# Tuning an antibody against an Imm33-like protein

Our target was an Imm33-like domain-containing protein from Chromobacterium. The site was a patch of hydrophobic side chains on its strands and neighbouring loops, with charged residues around the rim. The binder was an antibody Fv, made of a VH and a VL chain.

The target sequence: MQNSQEQIEICQKYSSEIIAPDDGEMIAIALETIGQLPIRGIRTFKQDGDNISWFFYCGDFSEAPDFFKPMHLSHLNEYLPEVMKYLCLEPGYKFMVDPYGFEDVWKEI

The starting antibody: VH: QVQLVQSGAEVKKPGASVKVSCKASGYFFLFASIHWVRQAPGQGLEWMGYILPIDDKIKYNEKFKGKATMTSDTSASTAYMELSSLRSDDTAVYYCARRKGDNNLFDYWGQGTTVTVSS VL: DIVMTQSPSTLSASVGDRVTITCKASQSIDTNVAWYQQKPGKAPKLLISDASTLESGVPSRFSGSGSGTEFTLTISSLQPDDFATYFCQQYYSDPVTFGQGTKLEIK

Here is the predicted structure of the unmutated complex.
């Protein structure tokens, strides 16, 4: 996967290493929350056998068992174009954004 | 294979503190709350509260506010509970447990950590 | 807090018996009841959720029923592995609360 200039700039802005998702990597997305705000992303560390590091949802989190749905990364732009610039943030990063200029990006220690 | 592994037994004097750990494996730690439940000797079960790692949401049973402090370390997939100002009536087995879905019932439990408070 | 009261406190029975344990809630809690089995020195194991839904891997001799304020756990044909302490739990409102337990002993 080639990094966009915007992805590189986001990583630089928030002092992240530039870690692109693997080719063929899946993401998890709460499809039923799309349209709510803020838009949220969490990049976890993959464990052995995992093919998901990115999790996206909008509005409030739910512990419902079917809250997240797996999706190929290649489809993400169709559903949440707003998150594409954050994709190279290293594992441990979280973000919240809205269309009115709010952006909060941090790394959990 | 969901597993919760707790730290070992502790013997403490009154006034001390103790921090119990609960290491999770076999599921996405961020997305399910970890609850703490105590069982005093010969007694039933008491819910103490939870932490939800994704947003660090914490809720305490009012009975344990000020006694218990719950934290998590997402990079280690580990939840912690610290008990402060220990008294003899804090002697109990302390369990961590995973919430099942969106209801406060518990499908997987740690093996328990015995905390004994004696002079 | 919602009080869950179990009866009996202790039950003696033989292999093959049908046993029934009752749990009463201090207010209506719909079907938001779980049942747990606990063996000495071990953590509780979830058996039943939503008053009557059997958890995966739990033998079909276990069943639950009830709604509102009165709930039962039934073991239709007691096996040696079933001698343990049983707890009901409400999850209708926080703080979630447990019954005091019913110790099922071999006769």
């Amino acid at each position: 996967m080639q990094n966009s200039q915007e992805q590189i700039e986001i990583c630089q802005k928030y002092s992240s290493e530039i870690i692109a998702p693997d080719d063929g990597e899946m993401i998890a997305i709460a499809l039923e929350t799309i349209g709510q705000l803020p838009i949220r992303g969490i990049r976890t560390f993959k464990q052995d056998g995992d093919n998901i590091s990115w999790f996206f949802y909008c509005g409030d989190f739910s512990e419902a068992p079917d809250f997240f749905k797996p999706m190929h990364l290649s489809h993400l732009n169709e559903y949440l174009p707003e998150v594409m610039k954050y994709l190279c943030l290293e594992p441990g990063y979280k973000f919240m954004v809205d269309p009115y200029g709010f952006e909060d990006v941090w790394k959990e220690i | 294979q969901v597993q919760l592994v707790q730290s070992g037994a502790e013997v403490k004097k009154p006034g001390a503190s103790v921090k119990v750990s609960c290491k999770a494996s076999g599921y996405f730690f961020l997305f399910a709350s970890i609850h703490w439940v105590r069982q005093a000797p010969g007694q039933g079960l008491e819910w103490m509260g939870y932490i939800l790692p994704i947003d660090d949401k914490i809720k305490y049973n009012e009975k344990f506010k000020g006694k218990a402090t719950m934290t998590s370390d997402t990079s280690a997939s580990t939840a912690y509970m610290e008990l402060s100002s220990l008294r003899s009536d804090d002697t109990a087995v302390y369990y961590c447990a995973r919430r099942k879905g969106d209801n406060n019932l518990f499908d997987y439990w740690g093996q328990g950590t015995t905390v004994t408070v004696s002079s | 807090d919602i009080v869950m009261t179990q009866s009996p406190s202790t039950l003696s029975a033989s292999v093959g018996d049908r046993v029934t344990i009752t749990c009463k809630a201090s207010q209506s809690i719909d079907t938001n009841v779980a049942w747990y089995q606990q063996k000495p020195g071990k953590a509780p194991k979830l058996l039943i959720s939503d008053a009557s839904t059997l958890e995966s891997g739990v033998p079909s001799r276990f069943s639950g029923s009830g709604s509102g304020t009165e709930f039962t756990l039934t073991i239709s044909s007691l096996q040696p592995d079933d001698f343990a302490t049983y707890f009901c739990q409400q999850y209708y409102s926080d703080p979630v609360t447990f019954g005091q337990g019913t110790k099922l002993e071999i006769k």

All structures and effects described here were predicted by computer, and none was checked in the laboratory. Residues are numbered sequentially along each chain, not by an antibody scheme.

At the start, the contacts came from VH. Its first two binding loops, CDR-H1 and CDR-H2, covered target Ile42, Phe55, Tyr57, Phe61 and Phe68, while VH Ser33 and, from CDR-H3, Arg99 held target Glu63. Each variant was built on and compared with the best design so far, which we call the template.

## VH F31V+S33H+R99G

The first variant changed three contact residues. VH Phe31 lay against target Phe55, Phe61 and Phe68. VH Ser33 hydrogen-bonded to target Glu63 through both backbone and side chain, and VH Arg99 formed a salt bridge with that same glutamate.

The variant ranked far worse. It could not be placed reliably on the target, so there were no new contacts to read. Removing both side-chain partners of Glu63 was a plausible cause, though the mutations could not be separated.

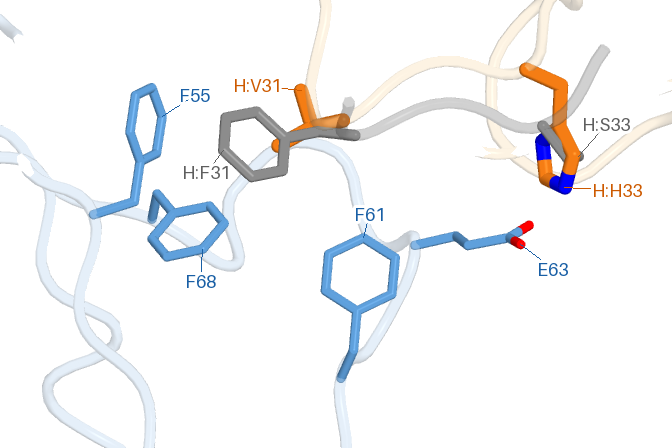
VH F31V and S33H beside target Phe55, Phe61, Glu63 and Phe68, with old side chains in gray, new ones in orange and target residues in blue. Throughout, dashed lines are the polar contacts of just the one model drawn; the discussion ignores those that don't recur across predictions.

## VH D102H

Next, histidine replaced VH Asp102, a CDR-H3 residue that rested against target Ala64.

Predicted binding was far weaker, and no dependable pose emerged. The lone alanine contact did not explain so large an effect; perhaps the loop needed aspartate's smaller size or its charge.

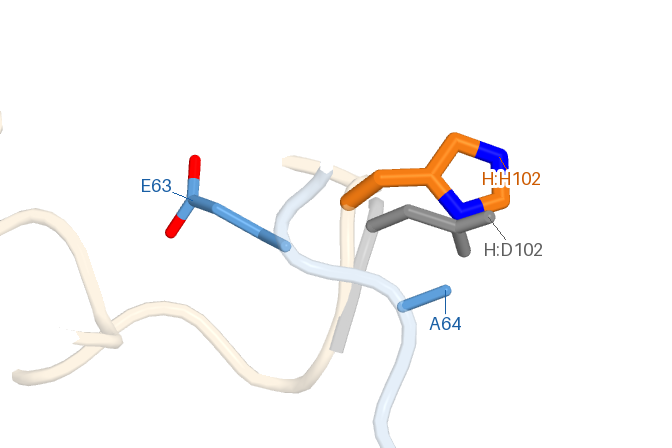
VH D102H, overlaid on the earlier design's pose, near target Glu63 and Ala64.

## VH L30I+F31A+A32R

Here three consecutive CDR-H1 residues changed. VH Leu30 only grazed target Ile42 and Thr44, VH Phe31 sat among the target's phenylalanines, and VH Ala32 hardly reached target Glu63.

This combination ranked far better and became the template. VH Ile30 now packed against target Thr44 and Phe55, while VH Ala31 kept contact with target Phe68. VH Arg32 lay along target Glu63 and hydrogen-bonded to its backbone. Elsewhere, VH Phe28 reached target Ile52, VH Ile54 reached target Phe68, and VH Asp56 gained a salt bridge to target Lys94. Removing a bulky ring may have let the loops settle more closely, but the credit belonged to the three mutations together.

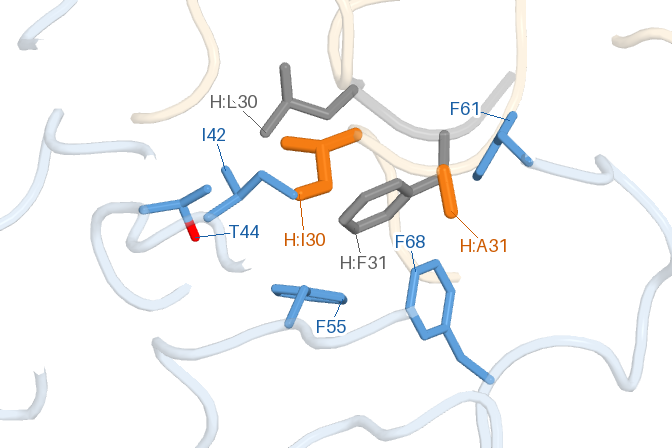
VH F31A and L30I with target Ile42, Thr44, Phe55, Phe61 and Phe68.

## VH A31E+D56Y+G101W

On the new template, VH Ala31 touched target Phe68. VH Asp56 paired with target Lys94, although it also sat near the like charge of target Glu108. VH Gly101 skimmed target Glu63, Ala64 and Pro65.

Replacing all three was predicted to weaken binding greatly. The pose shifted, leaving VH Glu31 brushing target Ile42 and Lys94, and neither new aromatic residue found a steady partner. VH Arg32 and Asp102 lost hydrogen bonds to target Glu63 and Ser62, respectively. A charge facing the hydrophobic patch, the lost salt bridge and the added bulk could each have contributed.

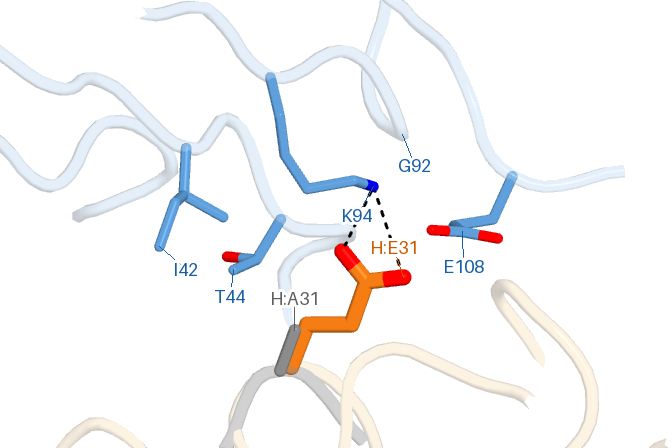
VH A31E, with the old binder overlaid on the new pose, near target Ile42, Thr44, Lys94 and Glu108.

## VH F28R+S33F+D55L

VH Phe28 nestled among target Ala28, Ile52, Phe55 and Phe68. It was mutated along with VH Ser33, the hydrogen-bond partner of target Glu63, and VH Asp55, which scarcely met target Lys94.

The result ranked far worse, with no trustworthy pose. A likely reading was mismatched chemistry, since a charge went into a hydrophobic spot and a large nonpolar ring went beside a carboxylate.

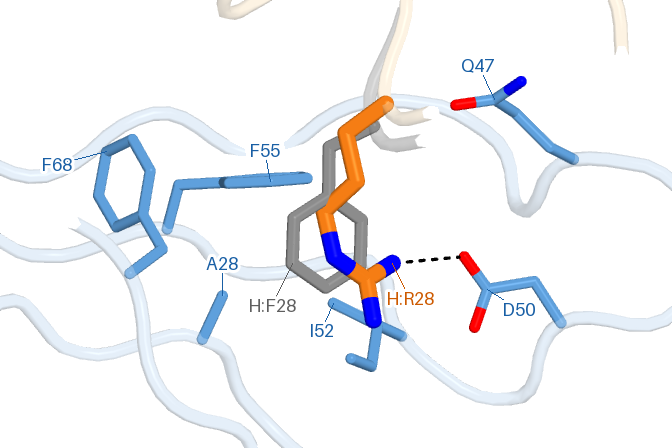
VH F28R among target Ala28, Gln47, Asp50, Ile52, Phe55 and Phe68.

## VH G101R

This variant put arginine in place of VH Gly101, which lay at the edge of contact with target Glu63, Ala64 and Pro65.

The mutation was expected to hurt badly, and the antibody's placement became uncertain. A positive charge near a glutamate can look attractive, but this loop may have lacked room for so long a side chain.

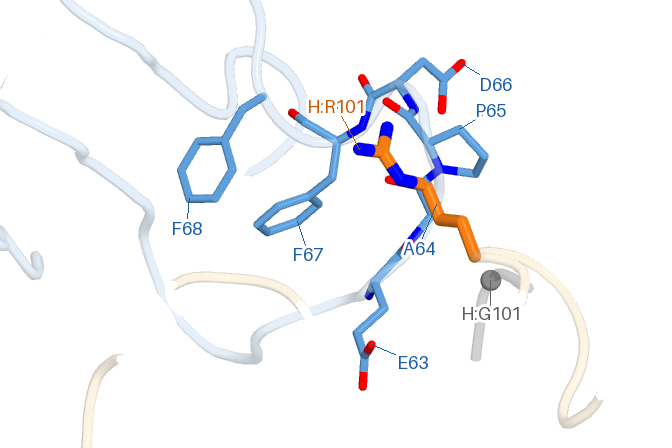
VH G101R, overlaid on the earlier design's pose, beside target residues Glu63 through Phe68.

## VH Y27R+I54G+R99K

VH Tyr27 made only glancing contact with target Gln47. VH Ile54 packed against target Ile42, Phe61 and Phe68, and its backbone hydrogen-bonded to target Lys94. VH Arg99 supplied the salt bridge to target Glu63.

With all three mutated, predicted binding was much weaker, and no reliable complex was obtained. Glycine removed a central hydrophobic side chain, and lysine kept arginine's charge without its hydrogen-bonding geometry. Either might have mattered, as might the new arginine at VH 27.

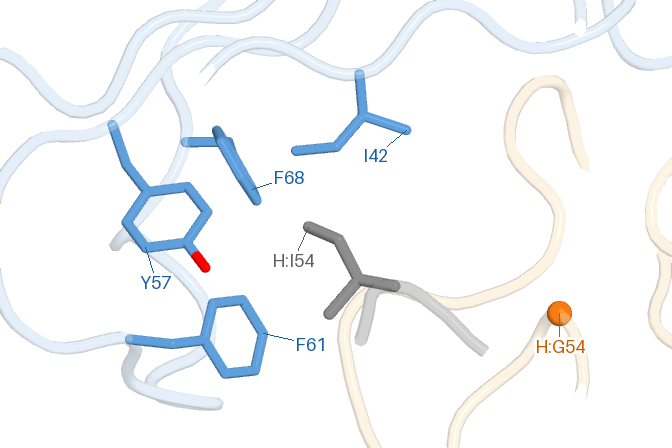
VH I54G, overlaid on the earlier design's pose, with target Ile42, Tyr57, Phe61 and Phe68.

## VH G101S

VH Gly101, still lightly touching the target loop from Glu63 to Pro65, was now changed to serine.

The variant ranked about the same, and the template kept its glycine. Serine made the same faint contacts, suggesting that a small side chain fitted here but added nothing.

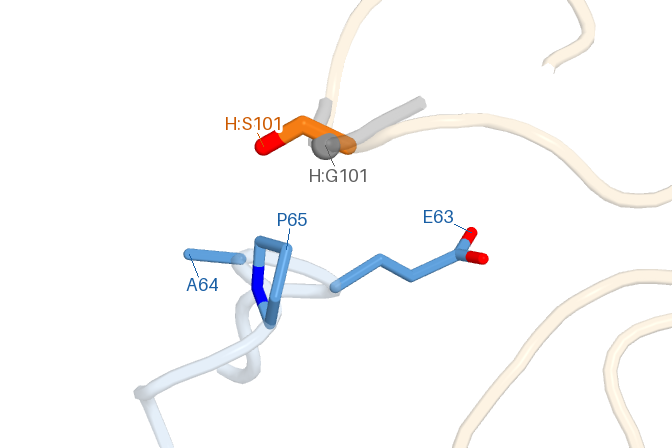
VH G101S next to target Glu63, Ala64 and Pro65.

## VH F29L+R32N+R99G

The backbone of VH Phe29 hydrogen-bonded to target Gln47. The two arginines mutated with it both engaged target Glu63, VH Arg32 at its backbone and VH Arg99 at its carboxylate.

Together, these mutations were predicted to weaken binding sharply. VH Leu29 and Asn32 merely brushed the old partners, and VH Gly99 had no steady contact. VH Ala31 gained packing against target Phe61, but VH Asp102 now pressed against the like-charged target Glu63. Losing both positive charges probably left those two acids poorly compensated.

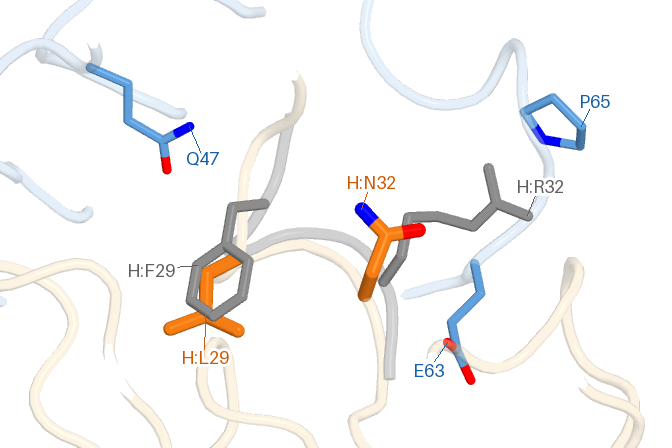
VH R32N and F29L with target Gln47, Glu63 and Pro65.

## VH Y27L+S33R+G101Y

Two of these positions were peripheral: VH Tyr27 near target Gln47, and VH Gly101 near the target's Glu63 loop. The third, VH Ser33, bonded directly to that glutamate.

This variant ranked far worse and gave no convincing pose. Arginine complemented the glutamate in charge, but it may have been too large for serine's place, and tyrosine at VH 101 could have added crowding.

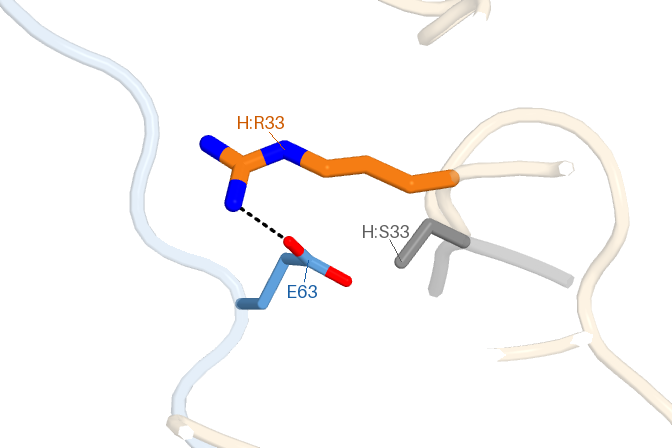
VH S33R beside target Glu63.

## VH R32N

Now VH Arg32 was mutated alone. In the template it lay against target Glu63 and hydrogen-bonded to its backbone.

Predicted binding was weaker. Asparagine hardly touched the glutamate, presumably because it was too short. The loss was smaller than with VH F29L+R32N+R99G, suggesting that at least one of the other two mutations had added to that cost.

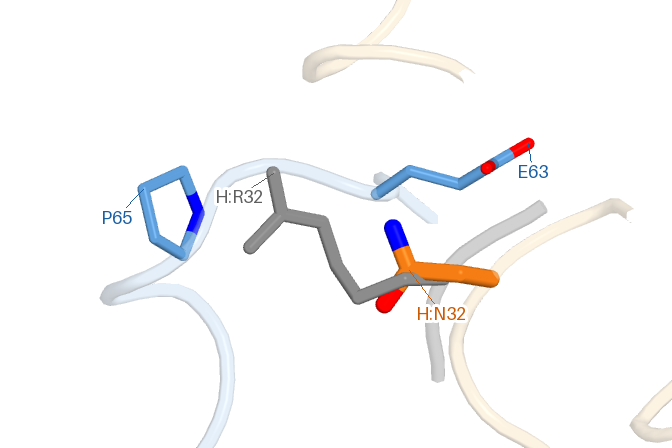
VH R32N near target Glu63 and Pro65.

## VH L52I

In CDR-H2, VH Leu52 leaned on target Phe61. Its replacement, isoleucine, has the same atoms but branches closer to the backbone.

The variant ranked far worse. VH Ile52 still met target Phe61, yet other interactions disappeared: VH Arg32 with the backbone of target Glu63, VH Asp56 with target Lys94, and VH Asp102 with target Ser62. The altered branching may have nudged the whole interface out of register.

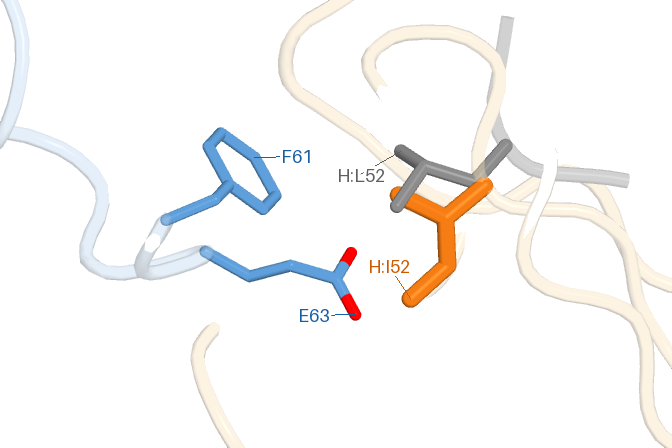
VH L52I with target Phe61 and Glu63.

## VH F28W

Tryptophan then replaced VH Phe28, whose ring was surrounded by target Ala28, Ile52, Phe55 and Phe68.

This mutation was predicted to strengthen binding, and it entered the template. VH Trp28 retained those neighbours and added a hydrogen bond to target Asp50, although VH Ser77 lost one to target Gln47. The indole probably suited this spot because it offered both a hydrophobic face and an NH donor, which phenylalanine lacks.

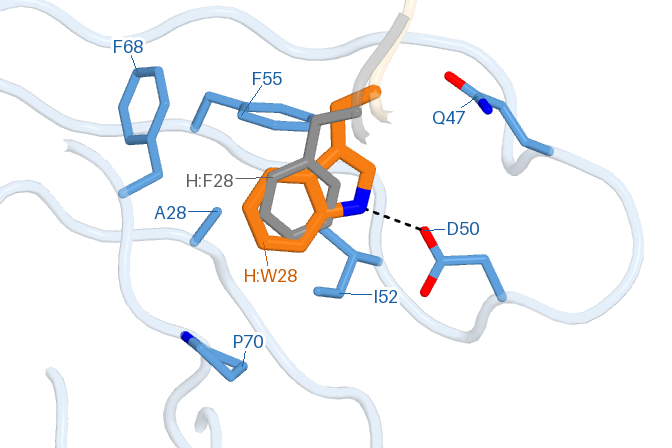
VH F28W among target Ala28, Asp50, Ile52, Phe55 and Phe68.

## VH D102Y

In this template, VH Asp102 sat against target Ser62 and hydrogen-bonded both to it and to the backbone of target Glu63.

Substituting tyrosine was expected to hurt considerably. The ring packed against target Ala64 instead, and the aspartate's bonds were gone. So were those from VH Arg32 to the backbone of target Glu63 and from the backbone of VH Pro53 to target Lys94. Together with the histidine result, this suggested that a compact hydrogen-bond acceptor fitted better than a ring.

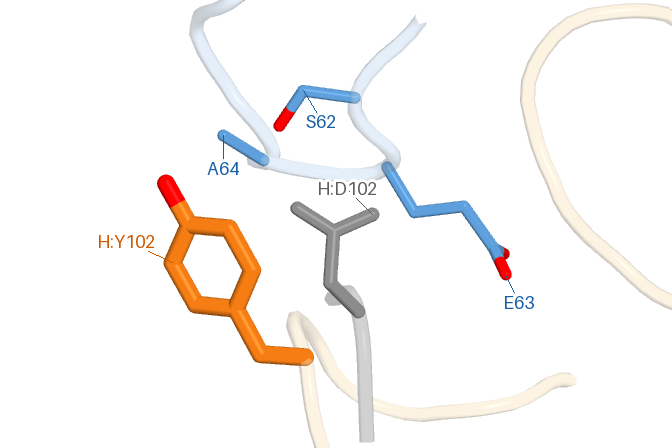
VH D102Y beside target Ser62, Glu63 and Ala64.

## VH D55E

VH Asp55 had only marginal contact with target Lys94. Glutamate kept its charge and lengthened the side chain by one carbon.

The variant ranked better and became the template. VH Glu55 packed against target Phe61, probably thanks to its extra reach. Next door, VH Asp56 settled against target Lys94, hydrogen-bonded to target Trp106 and was no longer close to target Glu108. VH Arg32 gained a salt bridge to target Glu63, while VH Arg99 lost its packing there. The benefit may therefore have been spread across the interface.

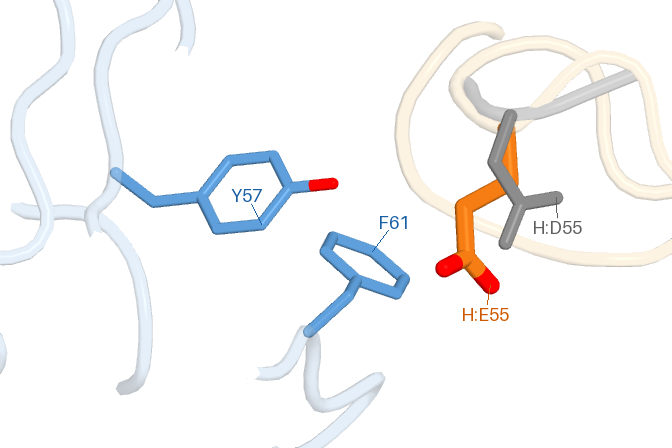
VH D55E with target Tyr57 and Phe61.

## VH S33D

Aspartate took the place of VH Ser33, whose backbone and hydroxyl both bonded to target Glu63.

Predicted binding was far weaker. Those bonds gave way to two negative charges side by side, and repulsion was the likely cause. VH Arg32, Ile54 and Asp102 also lost hydrogen bonds, and VH Asp56 was again near target Glu108.

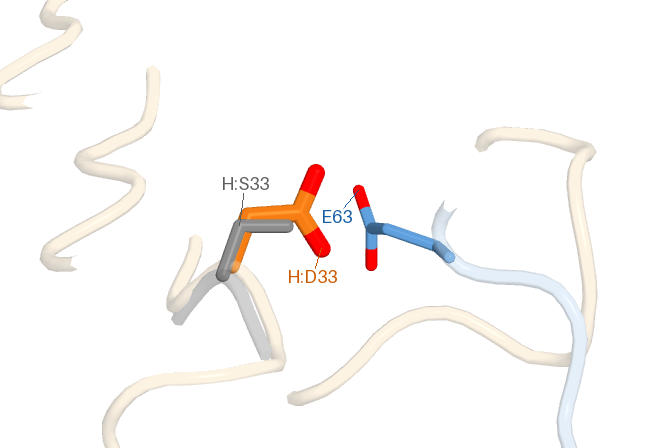
VH S33D next to target Glu63.

## VH F28W+L30I+F31A+A32R+D55E

The best design overall carried these five mutations, with VL unchanged. It ranked far better than the start, and its interface was predicted with confidence.

Its sequence: VH: QVQLVQSGAEVKKPGASVKVSCKASGYWFIARSIHWVRQAPGQGLEWMGYILPIEDKIKYNEKFKGKATMTSDTSASTAYMELSSLRSDDTAVYYCARRKGDNNLFDYWGQGTTVTVSS VL: DIVMTQSPSTLSASVGDRVTITCKASQSIDTNVAWYQQKPGKAPKLLISDASTLESGVPSRFSGSGSGTEFTLTISSLQPDDFATYFCQQYYSDPVTFGQGTKLEIK

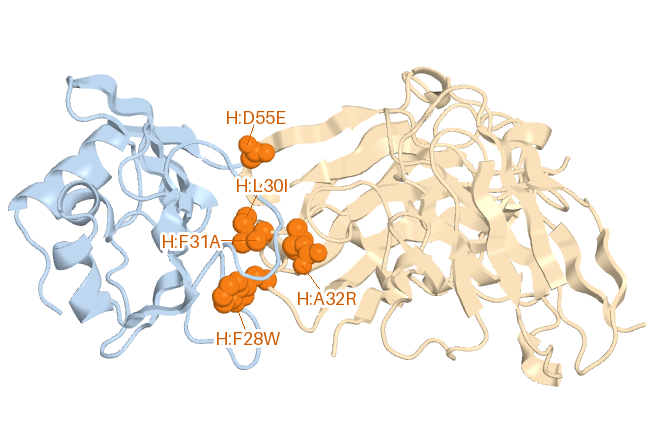
The whole final complex, with the target in pale blue, the binder in pale orange and side chains that differ from the start as orange spheres.

So what did this target want from a binder? First, the predictions favored well-fitted cover for its hydrophobic patch: tryptophan at VH 28, also reaching target Asp50, isoleucine at VH 30 and 54, and leucine at VH 52. Alanine at VH 31 was favored in combination with its two mutated neighbours.

Second, they favored polar partners around target Ser62 and Glu63, namely a small hydroxyl at VH 33, arginines at VH 32 and 99, and aspartate at VH 102. In CDR-H2, they favored glutamate at VH 55, long enough to reach target Phe61, beside an aspartate at VH 56 facing target Lys94 and Trp106.

Judging by single mutations, the things to avoid were an acid at VH 33, a short amide at VH 32, branching near the backbone at VH 52, a long side chain like arginine at VH 101, and rings at VH 102. Less certainly, because they came in combinations, the predictions also disfavored bulk at VH 33, charges at VH 28 or 31, and stripping away the side chains at VH 54 or 99.